The starting design is an antibody Fv, a VH paired with a VL, posed against the MDMPI C-terminal domain-containing protein from unclassified Streptomyces. It leans on its heavy chain: all three heavy CDRs reach the target, while the light chain touches it only through CDR-L3. Everything here is computational: a model's reading of each predicted interface, not an assay, decides every outcome, and the structures are predicted too.

Target sequence: MALPAPWPHEPARIGLHAAEGESWVLDLTASGSRVLDGRPETATGLHGPASDLLLTLHGRLSADSLRIQGDRAVLENLLSWPHLD
Starting design: VH: QVQLVQSGAEVKKPGSSVKVSCKASGGTFSNLLISWVRQAPGQGLEWMGWILPLFKYANYAQKFQGRVIITADESSNTAYMELNSLKSEDTAVYYCAKHTNRRTSSSGGYYDGDLDIWGQGTMVTVSS VL: DIVLTQTPLSLPVSLGDQASISCRSSQSLLDSNGNNRLHWYLQKPGQSPKLLIYKASNRASGVPDRFSGSGSGTDFTLKISRVEAEDLGVYFCSQVSYTRIITFGAGTKLELK

The two are predicted to dock like this:
């Protein structure tokens, strides 16, 4: 699934890991950003209940209760990016 | 402004399934959060579940878990609600509705759970 | 699941009356940001529900000033200062839980005496 806007930062791949077992990977690039199928490993990720993860990305919840894996600066860039909401 | 247009009325037999469509226009479909709500004749409103189309992730009311499947097709900007193993008590008007999107800061917003745009409703009648 | 109890279930009025509808929640609806996630809808005969009040006290776009919402925690009220014919119908409260589950009250039918 393609996102509608280019990523304004260095390319990143971010894992989203639901407590229920589901996972998604965001592939963020200047040429286009998308949600990837499958479960590739990533150095940076967010963990928590699925609805919390996804609503947080849509700008509808704060990330206070989520567990952060890896580079916090990359995640801060993602969470401040309004094109997911 | 987003508009939601639903498929037409259906008459079904007990034990069969129904799949109601909800086509969105006037916004970015993948960014929507869409709920399904039903109303039996003369009765109140009953929430069935919601979907985030971007992630194809649906959340269901416990009562409907296992009988309802909510899906989305981004190529047609359409959400679907499929209800299986129909019974006469499933006779109702089925609505899709969009959650209001409010963002109060760059670091996040608030999921308020209110539904600001509703489809016109789809009557599903289950009778033998 | 959070249960919403509306009273009364039927509210007969004359045009021009004040009207008051109660919604009581089985659990507090106050979130960590100080907002009450309690909403009110009006469903006119033959129509889809329409959002009237969100977060207990905020009027939705186009909703007249005669509608007001109040309350916090578990006890909420919708008031209509002067009932007009277009206000007749069924009023529903709704809430969303911290697990993202929505429930509705049973509805209050506002009808002419």
């Amino acid at each position: 699934m393609a996102l509608p806007a280019p990523w304004p930062h260095e390319p990143a791949r971010i894992g989203l890991h639901a407590a229920e077992g589901e996972s998604w990977v965001l592939d963020l690039t200047a040429s286009g950003s998308r949600v990837l199928d499958g479960r590739p490993e990533t150095a940076t990720g967010l963990h928590g209940p699925a609805s919390d993860l996804l609503l947080t990305l849509h700008g509808r919840l704060s990330a206070d209760s989520l567990r952060i894996q890896g580079d916090r600066a990359v995640l801060e860039n993602l969470l401040s990016w309004p094109h997911l909401d | 402004q987003v508009q939601l247009v639903q498929s037409g009325a259906e008459v079904k037999k007990p034990g069969s399934s129904v799949k109601v469509s909800c086509k969105a226009s006037g916004g970015t479909f993948s960014n929507l959060l869409i709920s399904w709500v039903r109303q039996a004749p003369g009765q109140g409103l009953e929430w069935m579940g919601w979907i985030l189309p971007l992630f194809k992730y649906a959340n269901y009311a416990q009562k409907f878990q296992g009988r309802v499947i909510i899906t989305a097709d981004e190529s047609s900007n359409t959400a679907y609600m499929e209800l299986n193993s129909l019974k006469s008590e499933d006779t109702a008007v089925y609505y899709c509705a969009k959650h209001t999107n409010r963002r109060t800061s760059s670091s996040g917003g608030y999921y308020d759970g209110d539904l600001d745009i509703w489809g016109q409703g789809t009557m599903v009648t289950v009778s033998s | 699941d959070i249960v919403l109890t509306q009273t009364p279930l039927s509210l007969p009025v004359s045009l021009g009356d004040q009207a008051s509808i109660s919604c009581r929640s089985s659990q507090s609806l106050l979130d960590s940001n100080g907002n009450n996630r309690l909403h009110w809808y009006l469903q006119k005969p033959g129509q889809s529900p329409k959002l009237l009040i969100y977060k207990a006290s905020n009027r939705a776009s186009g909703v007249p000033d005669r509608f007001s919402g109040s309350g916090s925690g578990t006890d909420f009220t919708l008031k209509i200062s002067r009932v007009e014919a277009e206000d007749l119908g069924v009023y529903f409260c709704s809430q969303v839980s911290y697990t993202r589950i929505i429930t509705f009250g049973a509805g209050t039918k506002l009808e002419l005496k």

Binder residues carry the prefix H: or L: and are numbered sequentially along each chain; residues without a prefix belong to the target. In the starting pose, CDR-H2 fills a greasy patch. H:F55 lies against L16, W24, L26, V35, L54 and L57, with H:L52, H:L54 and H:Y57 around it, and H:W50 rests on S51. In CDR-H1, H:N31 meets D85 and H:L33 meets R60. CDR-H3 follows the G59-R60 loop with backbone hydrogen bonds from H:G109, H:Y110 and H:Y111, and H:R103 forms a salt bridge with D85. On the light chain, L:R100 pairs with D52 and touches L55 and L61. Each mutant below is compared with the parent, the best design so far.

All told, the H:L33->F/H:N101->D/H:Y111->V variant is predicted to bind the target much more weakly, and the parent stands. In the parent, H:L33 (CDR-H1) and H:N101 (CDR-H3) both contact R60, while H:Y111 (CDR-H3) covers L55, R60 and L61 and bonds to R60 through its backbone. The mutant has no reliable pose, so its new contacts cannot be read. The loss of tyrosine's broad ring may contribute, but the three substitutions are not separated.

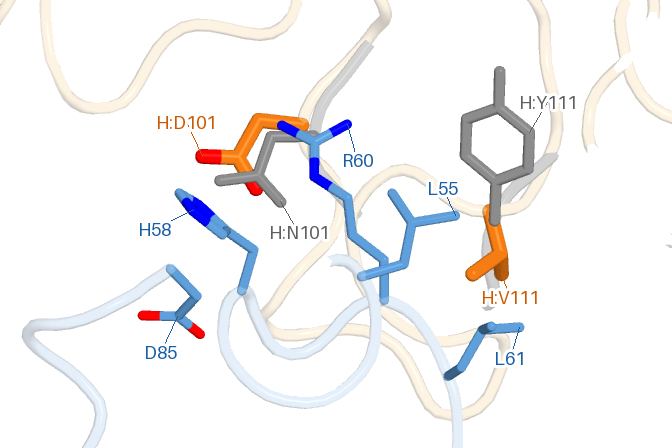
Close-up of H:Y111->V and H:N101->D, laid onto the parent's pose, with old side chains gray, new ones orange, and target residues L55, H58, R60, L61 and D85 blue. Dashes in these pictures mark polar contacts in a single prediction; a bond that most other predictions lack is treated as absent in the text.

Binding to the target under H:L33->F/H:T104->S is predicted to be improved, and this mutant becomes the parent. The phenylalanine in CDR-H1 keeps the contact with R60 and adds one with L55. H:S104, in CDR-H3, comes only lightly near G59, R60 and L61, where the threonine had no lasting contact. H:N31 now hydrogen-bonds to the backbone of H83, while H:Y110 loses its backbone bond to R60. The larger aromatic surface at H:33 probably suits L55, though the pair is tested only together.

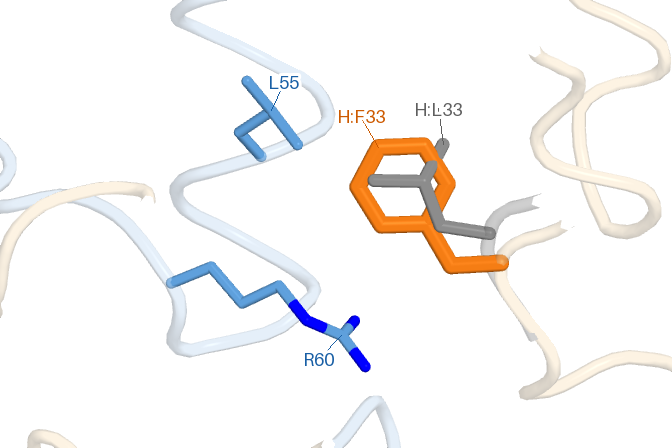
Close-up of H:L33->F beside target residues L55 and R60.

The H:N31->Q/H:L52->R/H:Y110->F mutation is predicted to compromise affinity for the target severely, so the parent is kept. H:N31 (CDR-H1) bonds to the backbone of H83 and touches L84; H:L52 (CDR-H2) sits against L54 and H58; H:Y110 (CDR-H3) has only light contact with R60 and L61. None of the replacements can be placed with confidence. An arginine's charge is likely a poor match for L54, but the blame cannot be assigned to one substitution.

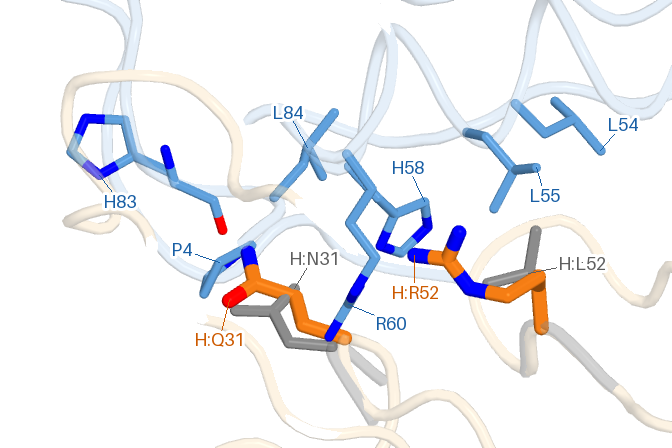
Close-up of H:N31->Q and H:L52->R, laid onto the parent's pose, with target residues P4, L54, L55, H58, R60, H83 and L84.

Next to the parent, the H:T100->S variant is predicted to bind the target better, and it is carried forward. This CDR-H3 residue grazes R60 as threonine; as serine, its backbone hydrogen-bonds to R60. H:Y111 also regains packing against R60. Serine is smaller than threonine, which may let the loop settle closer. As the only substitution made, it can be credited with the predicted gain.

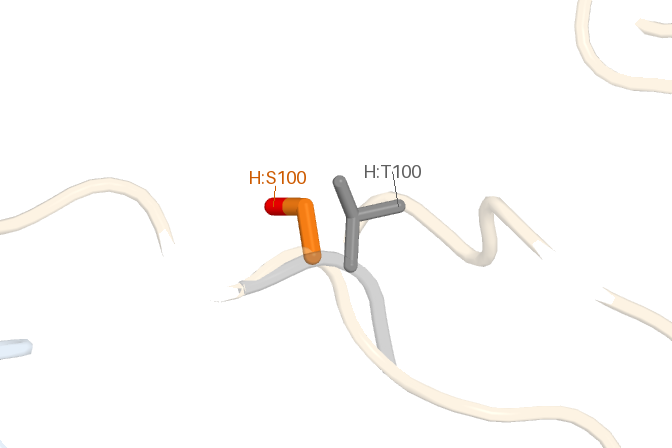
Close-up of H:T100->S, with no target residue near enough to be drawn.

With H:R102->N/H:Y111->D in place, the target is predicted to be engaged much worse than by the parent, which remains in use. Both residues are in CDR-H3. H:R102 lies loosely by G59 and R60, and the asparagine gains a hydrogen bond to the backbone of G59. H:D111 keeps the backbone pairing with R60 and adds a salt bridge to it, but gives up L55. Elsewhere, H:N31 loses L84, H:L54 loses H58, and H:R103 loses its bond to the backbone of L79. The new polar contacts apparently do not repay these losses; aspartate offers L55 no greasy surface.

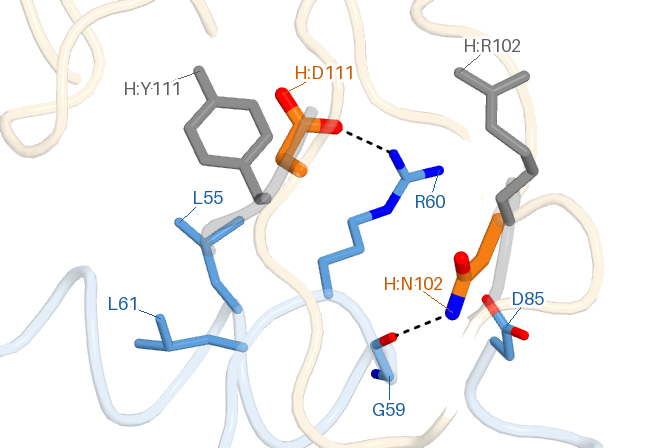
Close-up of H:Y111->D and H:R102->N with target residues L55, G59, R60, L61 and D85.

All told, the H:S30->L/H:N31->M/H:W50->Y variant is predicted to bind the target more weakly, and the parent stays. In CDR-H1, H:L30 now rests on M1, and H:M31 covers L54, L57, H58 and L84 while its backbone bonds to H58. The side-chain bond from H:N31 to the backbone of H83 is gone. In CDR-H2, H:Y50 exchanges contact with S51 for a hydrogen bond to E20. The whole pose shifts: H:F33 moves from L55 to S51, and H:L52 from L54 to A50. The added greasy contact seems not to make up for the lost polar bond and the displaced neighbors.

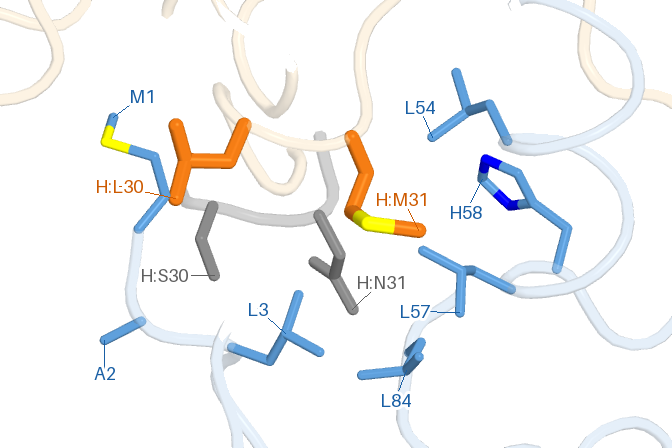
Close-up of H:N31->M and H:S30->L with target residues M1, A2, L3, L54, L57, H58 and L84.

Binding to the target under H:T28->I/L:R100->E is predicted to be improved, and the mutant becomes the parent. H:I28 (CDR-H1) stays against P4, as the threonine did, with a greasier side chain. L:R100 (CDR-L3) gives up its salt bridge with D52 and its contact with L61; the glutamate bonds to S51 and keeps L55, but lies close to D52, which has the same charge. That repulsion should count against it, so the contacts do not clearly explain the gain, and neither substitution is isolated.

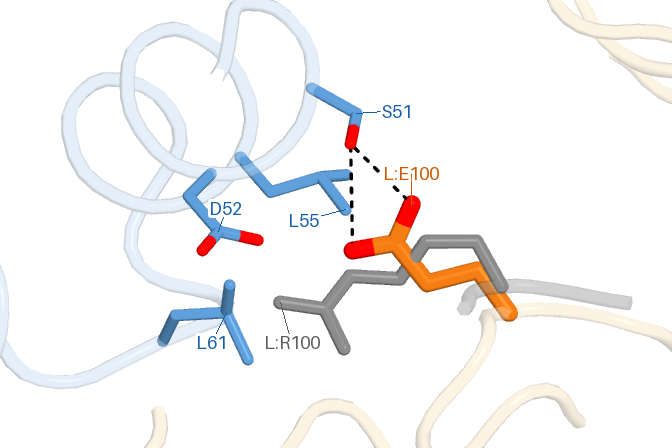
Close-up of L:R100->E with target residues S51, D52, L55 and L61.

The H:G108->S/L:T99->P mutation is predicted to spare affinity for the target, with about the same result as the parent, which is retained. The backbone of H:G108 (CDR-H3) bonds to S62 and D64, and the serine has no lasting contact. L:P99 (CDR-L3) comes lightly near S51 and L55, where the threonine had nothing steady. H:Y110 gains R60 and S62, and H:Y111 gains a backbone bond to G59. Against that, H:W50 leaves S51, H:R103 loses the backbone of L79, and H:S104 loses its backbone bond to G59. Gains and losses seem to offset one another.

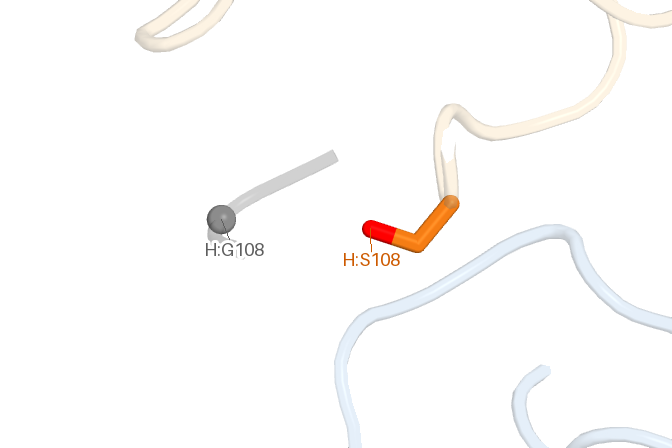
Close-up of H:G108->S, with the parent binder laid onto the mutant's pose and no target residue near enough to be drawn.

Next to the parent, the H:F33->E/H:L54->Y variant is predicted to bind the target far worse, and it is not carried forward. H:F33 (CDR-H1) sits on L55 and R60, and H:L54 (CDR-H2) on M1, L3, V35 and H58. The model finds no dependable placement for the mutant. Glutamate sets a charge against L55, and tyrosine brings a polar hydroxyl to a mostly greasy pocket; either could be at fault.

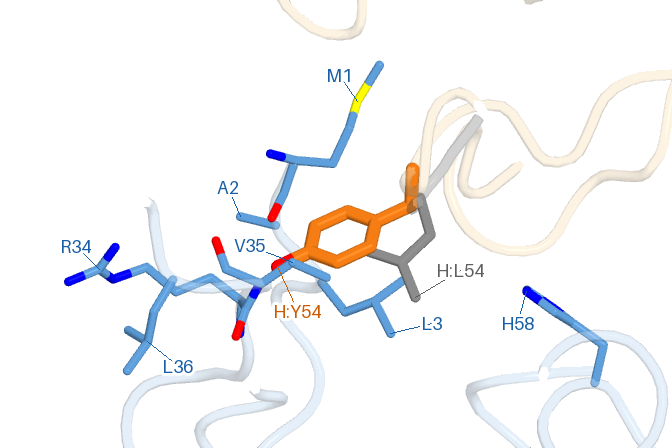
Close-up of H:L54->Y, laid onto the parent's pose, with target residues M1, A2, L3, R34, V35, L36 and H58.

With H:N31->T/H:Y57->G in place, the target is predicted to be engaged far worse than by the parent, which stands. H:N31 (CDR-H1) touches L3 and L84 and bonds to the backbone of H83. H:Y57 (CDR-H2) spreads over E22, W24, A50, S51 and L54. The mutant's pose is too uncertain to interpret. Glycine has no side chain to cover that surface, which is a likely part of the loss, though threonine at H:31 is not tested alone.

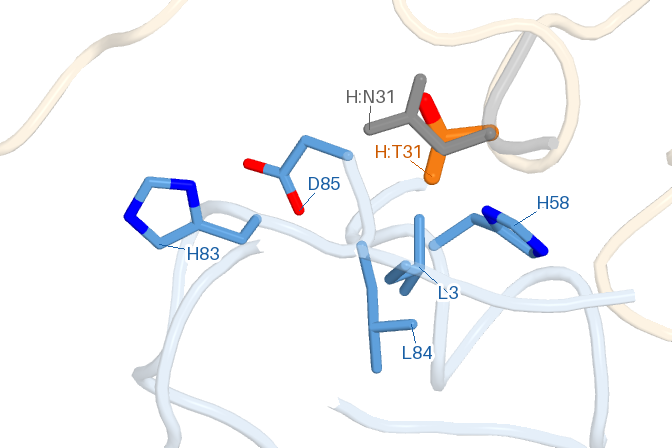
Close-up of H:N31->T, laid onto the parent's pose, with target residues L3, H58, H83, L84 and D85.

All told, the H:D112->H/L:T99->P/L:I101->Y variant is predicted to bind the target more strongly, and it becomes the parent. The edited positions do little directly: H:H112 (CDR-H3) hovers by R60, L:P99 (CDR-L3) comes lightly near S51 and L55, and L:Y101 (CDR-L3) has no lasting contact. The clearer change is next door, where L:Y98 now packs against D52 and hydrogen-bonds to it. H:Y110 also gains S62, while H:S30 loses the backbone of A2, H:N31 loses L84 and H:W50 loses S51. The benefit may be indirect, through L:Y98, but no single substitution can be credited.

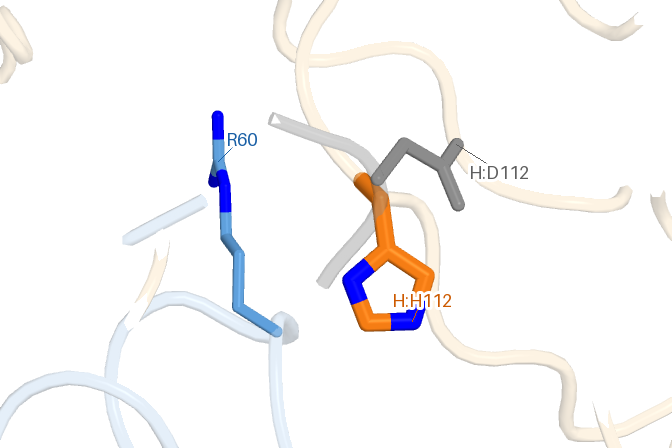
Close-up of H:D112->H beside target residue R60.

Binding to the target under H:F33->Y/H:L52->P is predicted to be strongly impaired, and the parent is kept. H:F33 (CDR-H1) lies on L55 and R60, and H:L52 (CDR-H2) on L54 and H58. No trustworthy pose emerges for the mutant. Proline is smaller than leucine and probably fills the space by L54 less well; the hydroxyl added at H:33 could also matter.

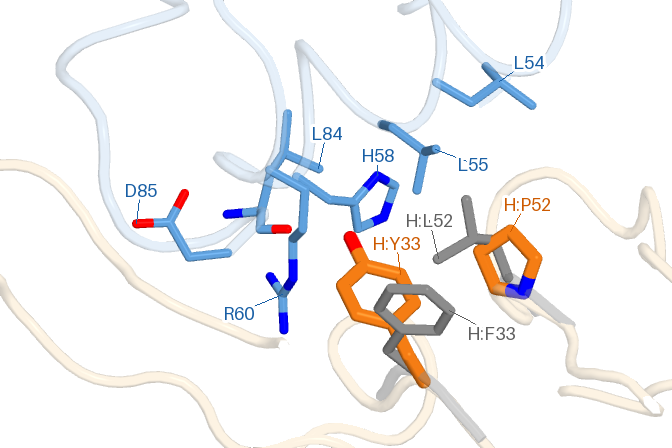
Close-up of H:F33->Y and H:L52->P, laid onto the parent's pose, with target residues L54, L55, H58, R60, L84 and D85.

The H:L52->I/H:L54->F mutation is predicted to compromise affinity for the target severely, leaving the parent in place. Both positions are in CDR-H2: H:L52 meets L54 and H58, and H:L54 meets L3 and V35. Both replacements are greasy, yet the mutant cannot be posed with confidence. Side-chain shape and size may therefore matter as well as greasiness, but the contacts do not show which substitution does the harm.

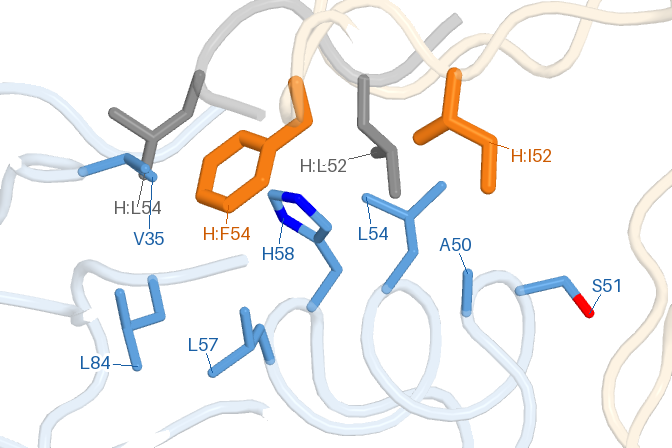
Close-up of H:L54->F and H:L52->I with target residues V35, A50, S51, L54, L57, H58 and L84.

Next to the parent, the H:Y57->M/H:N101->K/H:R103->Y variant is predicted to bind the target far worse, and the parent remains. H:Y57 (CDR-H2) covers W24, A50, S51 and L54. In CDR-H3, H:N101 rests on D85, and H:R103 touches P82 and forms a salt bridge with D85. The mutant has no settled pose. Tyrosine cannot replace arginine's charge opposite D85, a plausible cost, although the three substitutions stay entangled.

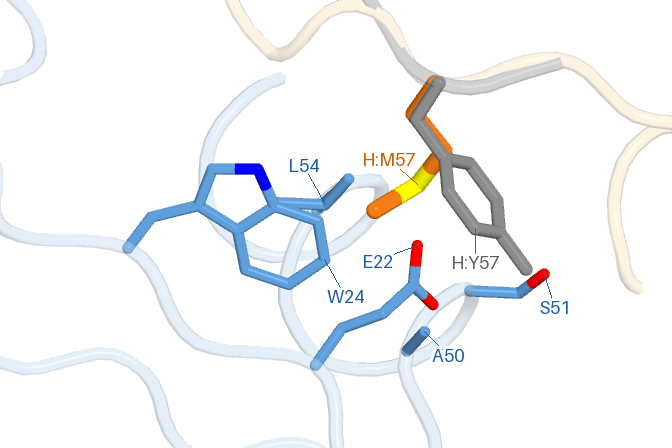
Close-up of H:Y57->M, laid onto the parent's pose, with target residues E22, W24, A50, S51 and L54.

With H:N101->D/H:Y111->V in place, the target is predicted to be engaged about as well as by the parent, which is retained. H:D101 (CDR-H3) has only light contact with R60 and D85, where asparagine packed against D85. H:V111 (CDR-H3) keeps the backbone bond to G59 and adds contact with R60. That bond does not depend on the side chain, which may be why valine is tolerated. The same two substitutions appeared in the first mutant, alongside H:L33->F and in an earlier parent, so their effect seems to depend on the surrounding design.

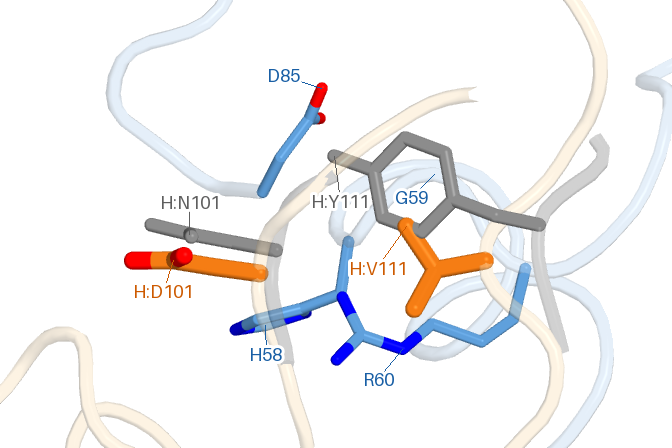
Close-up of H:Y111->V and H:N101->D with target residues H58, G59, R60 and D85.

All told, the H:N101->T/L:Y98->F variant is predicted to bind the target more weakly, and the parent stands. H:T101 (CDR-H3) stays against D85. L:F98 (CDR-L3) keeps D52 and L61 and adds L55, but loses the hydrogen bond to D52. H:S30 regains the backbone of A2, and H:L54 and H:K56 reach M1, without rescuing the result. The missing hydroxyl at L:98 is the likelier cause, though the pair is not separated.

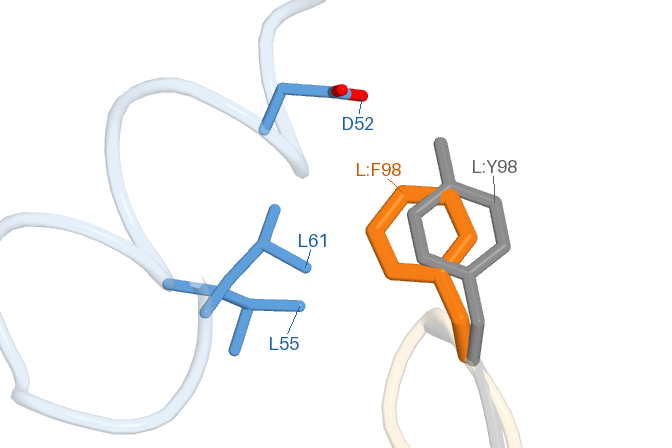
Close-up of L:Y98->F with target residues D52, L55 and L61.

Binding to the target under L:E100->Y is predicted to be preserved, at about the parent's level, and the parent is kept. In the parent, L:E100 (CDR-L3) forms a salt bridge with R60 and touches L55. The tyrosine gives that up, packs against S51, D52, L55 and L61, and hydrogen-bonds to D52. Elsewhere, H:F33 loses R60, H:W50 loses L55 and H:Y110 loses S62, while H:L54 gains M1 and H58. A charged pairing and an aromatic contact appear roughly interchangeable here.

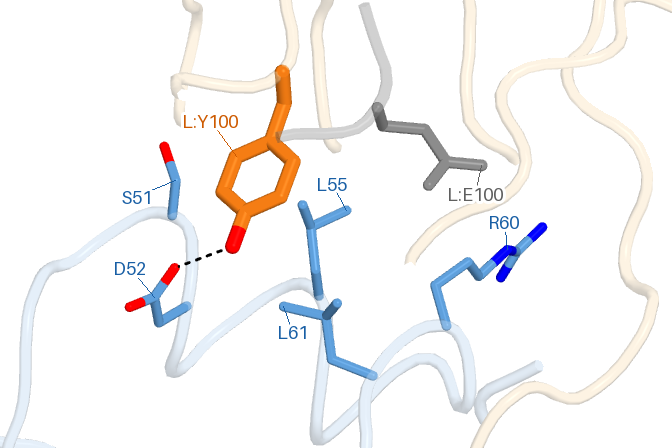
Close-up of L:E100->Y with target residues S51, D52, L55, R60 and L61.

The H:L54->F/H:N59->S mutation is predicted to compromise affinity for the target, and the parent is not replaced. H:F54 (CDR-H2) reaches well beyond leucine's L3 and V35, touching M1, A2, L26, S33, R34 and L84 too. H:N59 (CDR-H2) only grazes S51, and the serine loses even that. H:F55 gives up its backbone hydrogen bond to W24. The bulkier ring may disturb its neighbor, so more contact does not mean a better predicted interface.

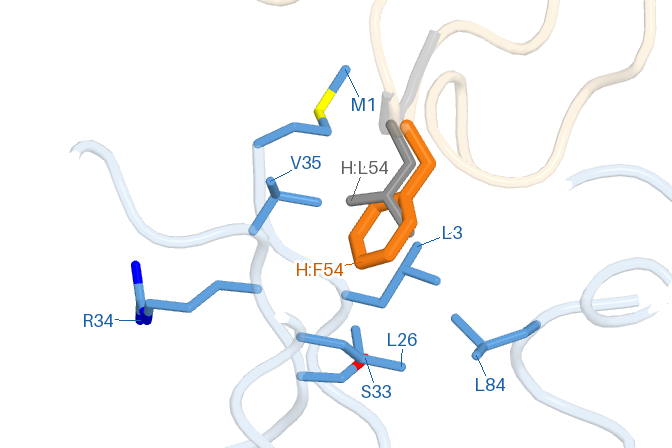
Close-up of H:L54->F with target residues M1, L3, L26, S33, R34, V35 and L84.

The best design overall is the H:D112->H/L:T99->P/L:I101->Y mutant, which also carries H:T28->I, H:L33->F, H:T100->S, H:T104->S and L:R100->E from earlier parents. It is predicted to bind far better than the starting design.

Final design: VH: QVQLVQSGAEVKKPGSSVKVSCKASGGIFSNLFISWVRQAPGQGLEWMGWILPLFKYANYAQKFQGRVIITADESSNTAYMELNSLKSEDTAVYYCAKHSNRRSSSSGGYYHGDLDIWGQGTMVTVSS VL: DIVLTQTPLSLPVSLGDQASISCRSSQSLLDSNGNNRLHWYLQKPGQSPKLLIYKASNRASGVPDRFSGSGSGTDFTLKISRVEAEDLGVYFCSQVSYPEYITFGAGTKLELK

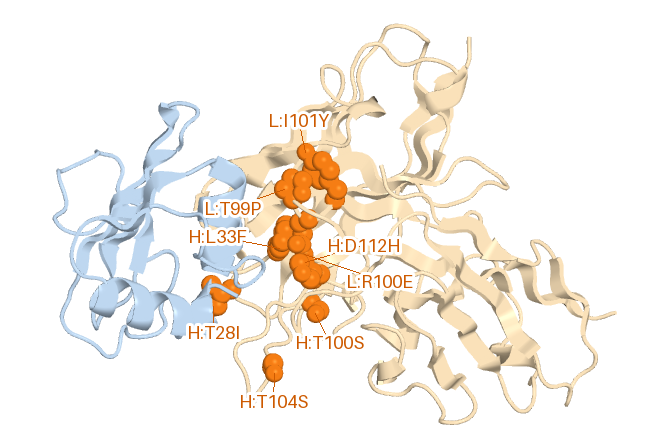
The whole final complex, target pale blue and binder pale orange, with the side chains that differ from the starting design shown as orange spheres.

For this target, the predictions favor a greasy, well-fitted CDR-H2. H:F55, never varied, stays on the patch around W24, V35, L54 and L57. Leucine is the best choice seen at H:52 and H:54: arginine, proline and isoleucine at the first, and tyrosine and phenylalanine at the second, all occur in weaker mutants. H:Y57 should stay broad and aromatic, since glycine and methionine occur only in much weaker ones. All these losses come from combined substitutions, so each preference is provisional.

Around this core, phenylalanine at H:33 suits L55 and R60, while glutamate and tyrosine there appear only in failing pairs. Asparagine at H:31 can bond to the backbone of H83; glutamine, methionine and threonine all accompany losses. In CDR-H3, arginine at H:103 offers D85 an opposite charge, and serine at H:100, tested alone, favors a backbone bond to R60. H:111 tolerates valine in the final background, but aspartate occurs in a much weaker pair. On the light chain, tyrosine at L:98 is preferred for its bond to D52, and L:100 accepts glutamate or tyrosine.

What the predictions advise against is charge facing the greasy patch, loss of side-chain bulk at H:57, and extra size at H:54 for the sake of more contact. Substitutions are best retested when the background changes, because the H:101/H:111 pair shows that their predicted effect can change with it.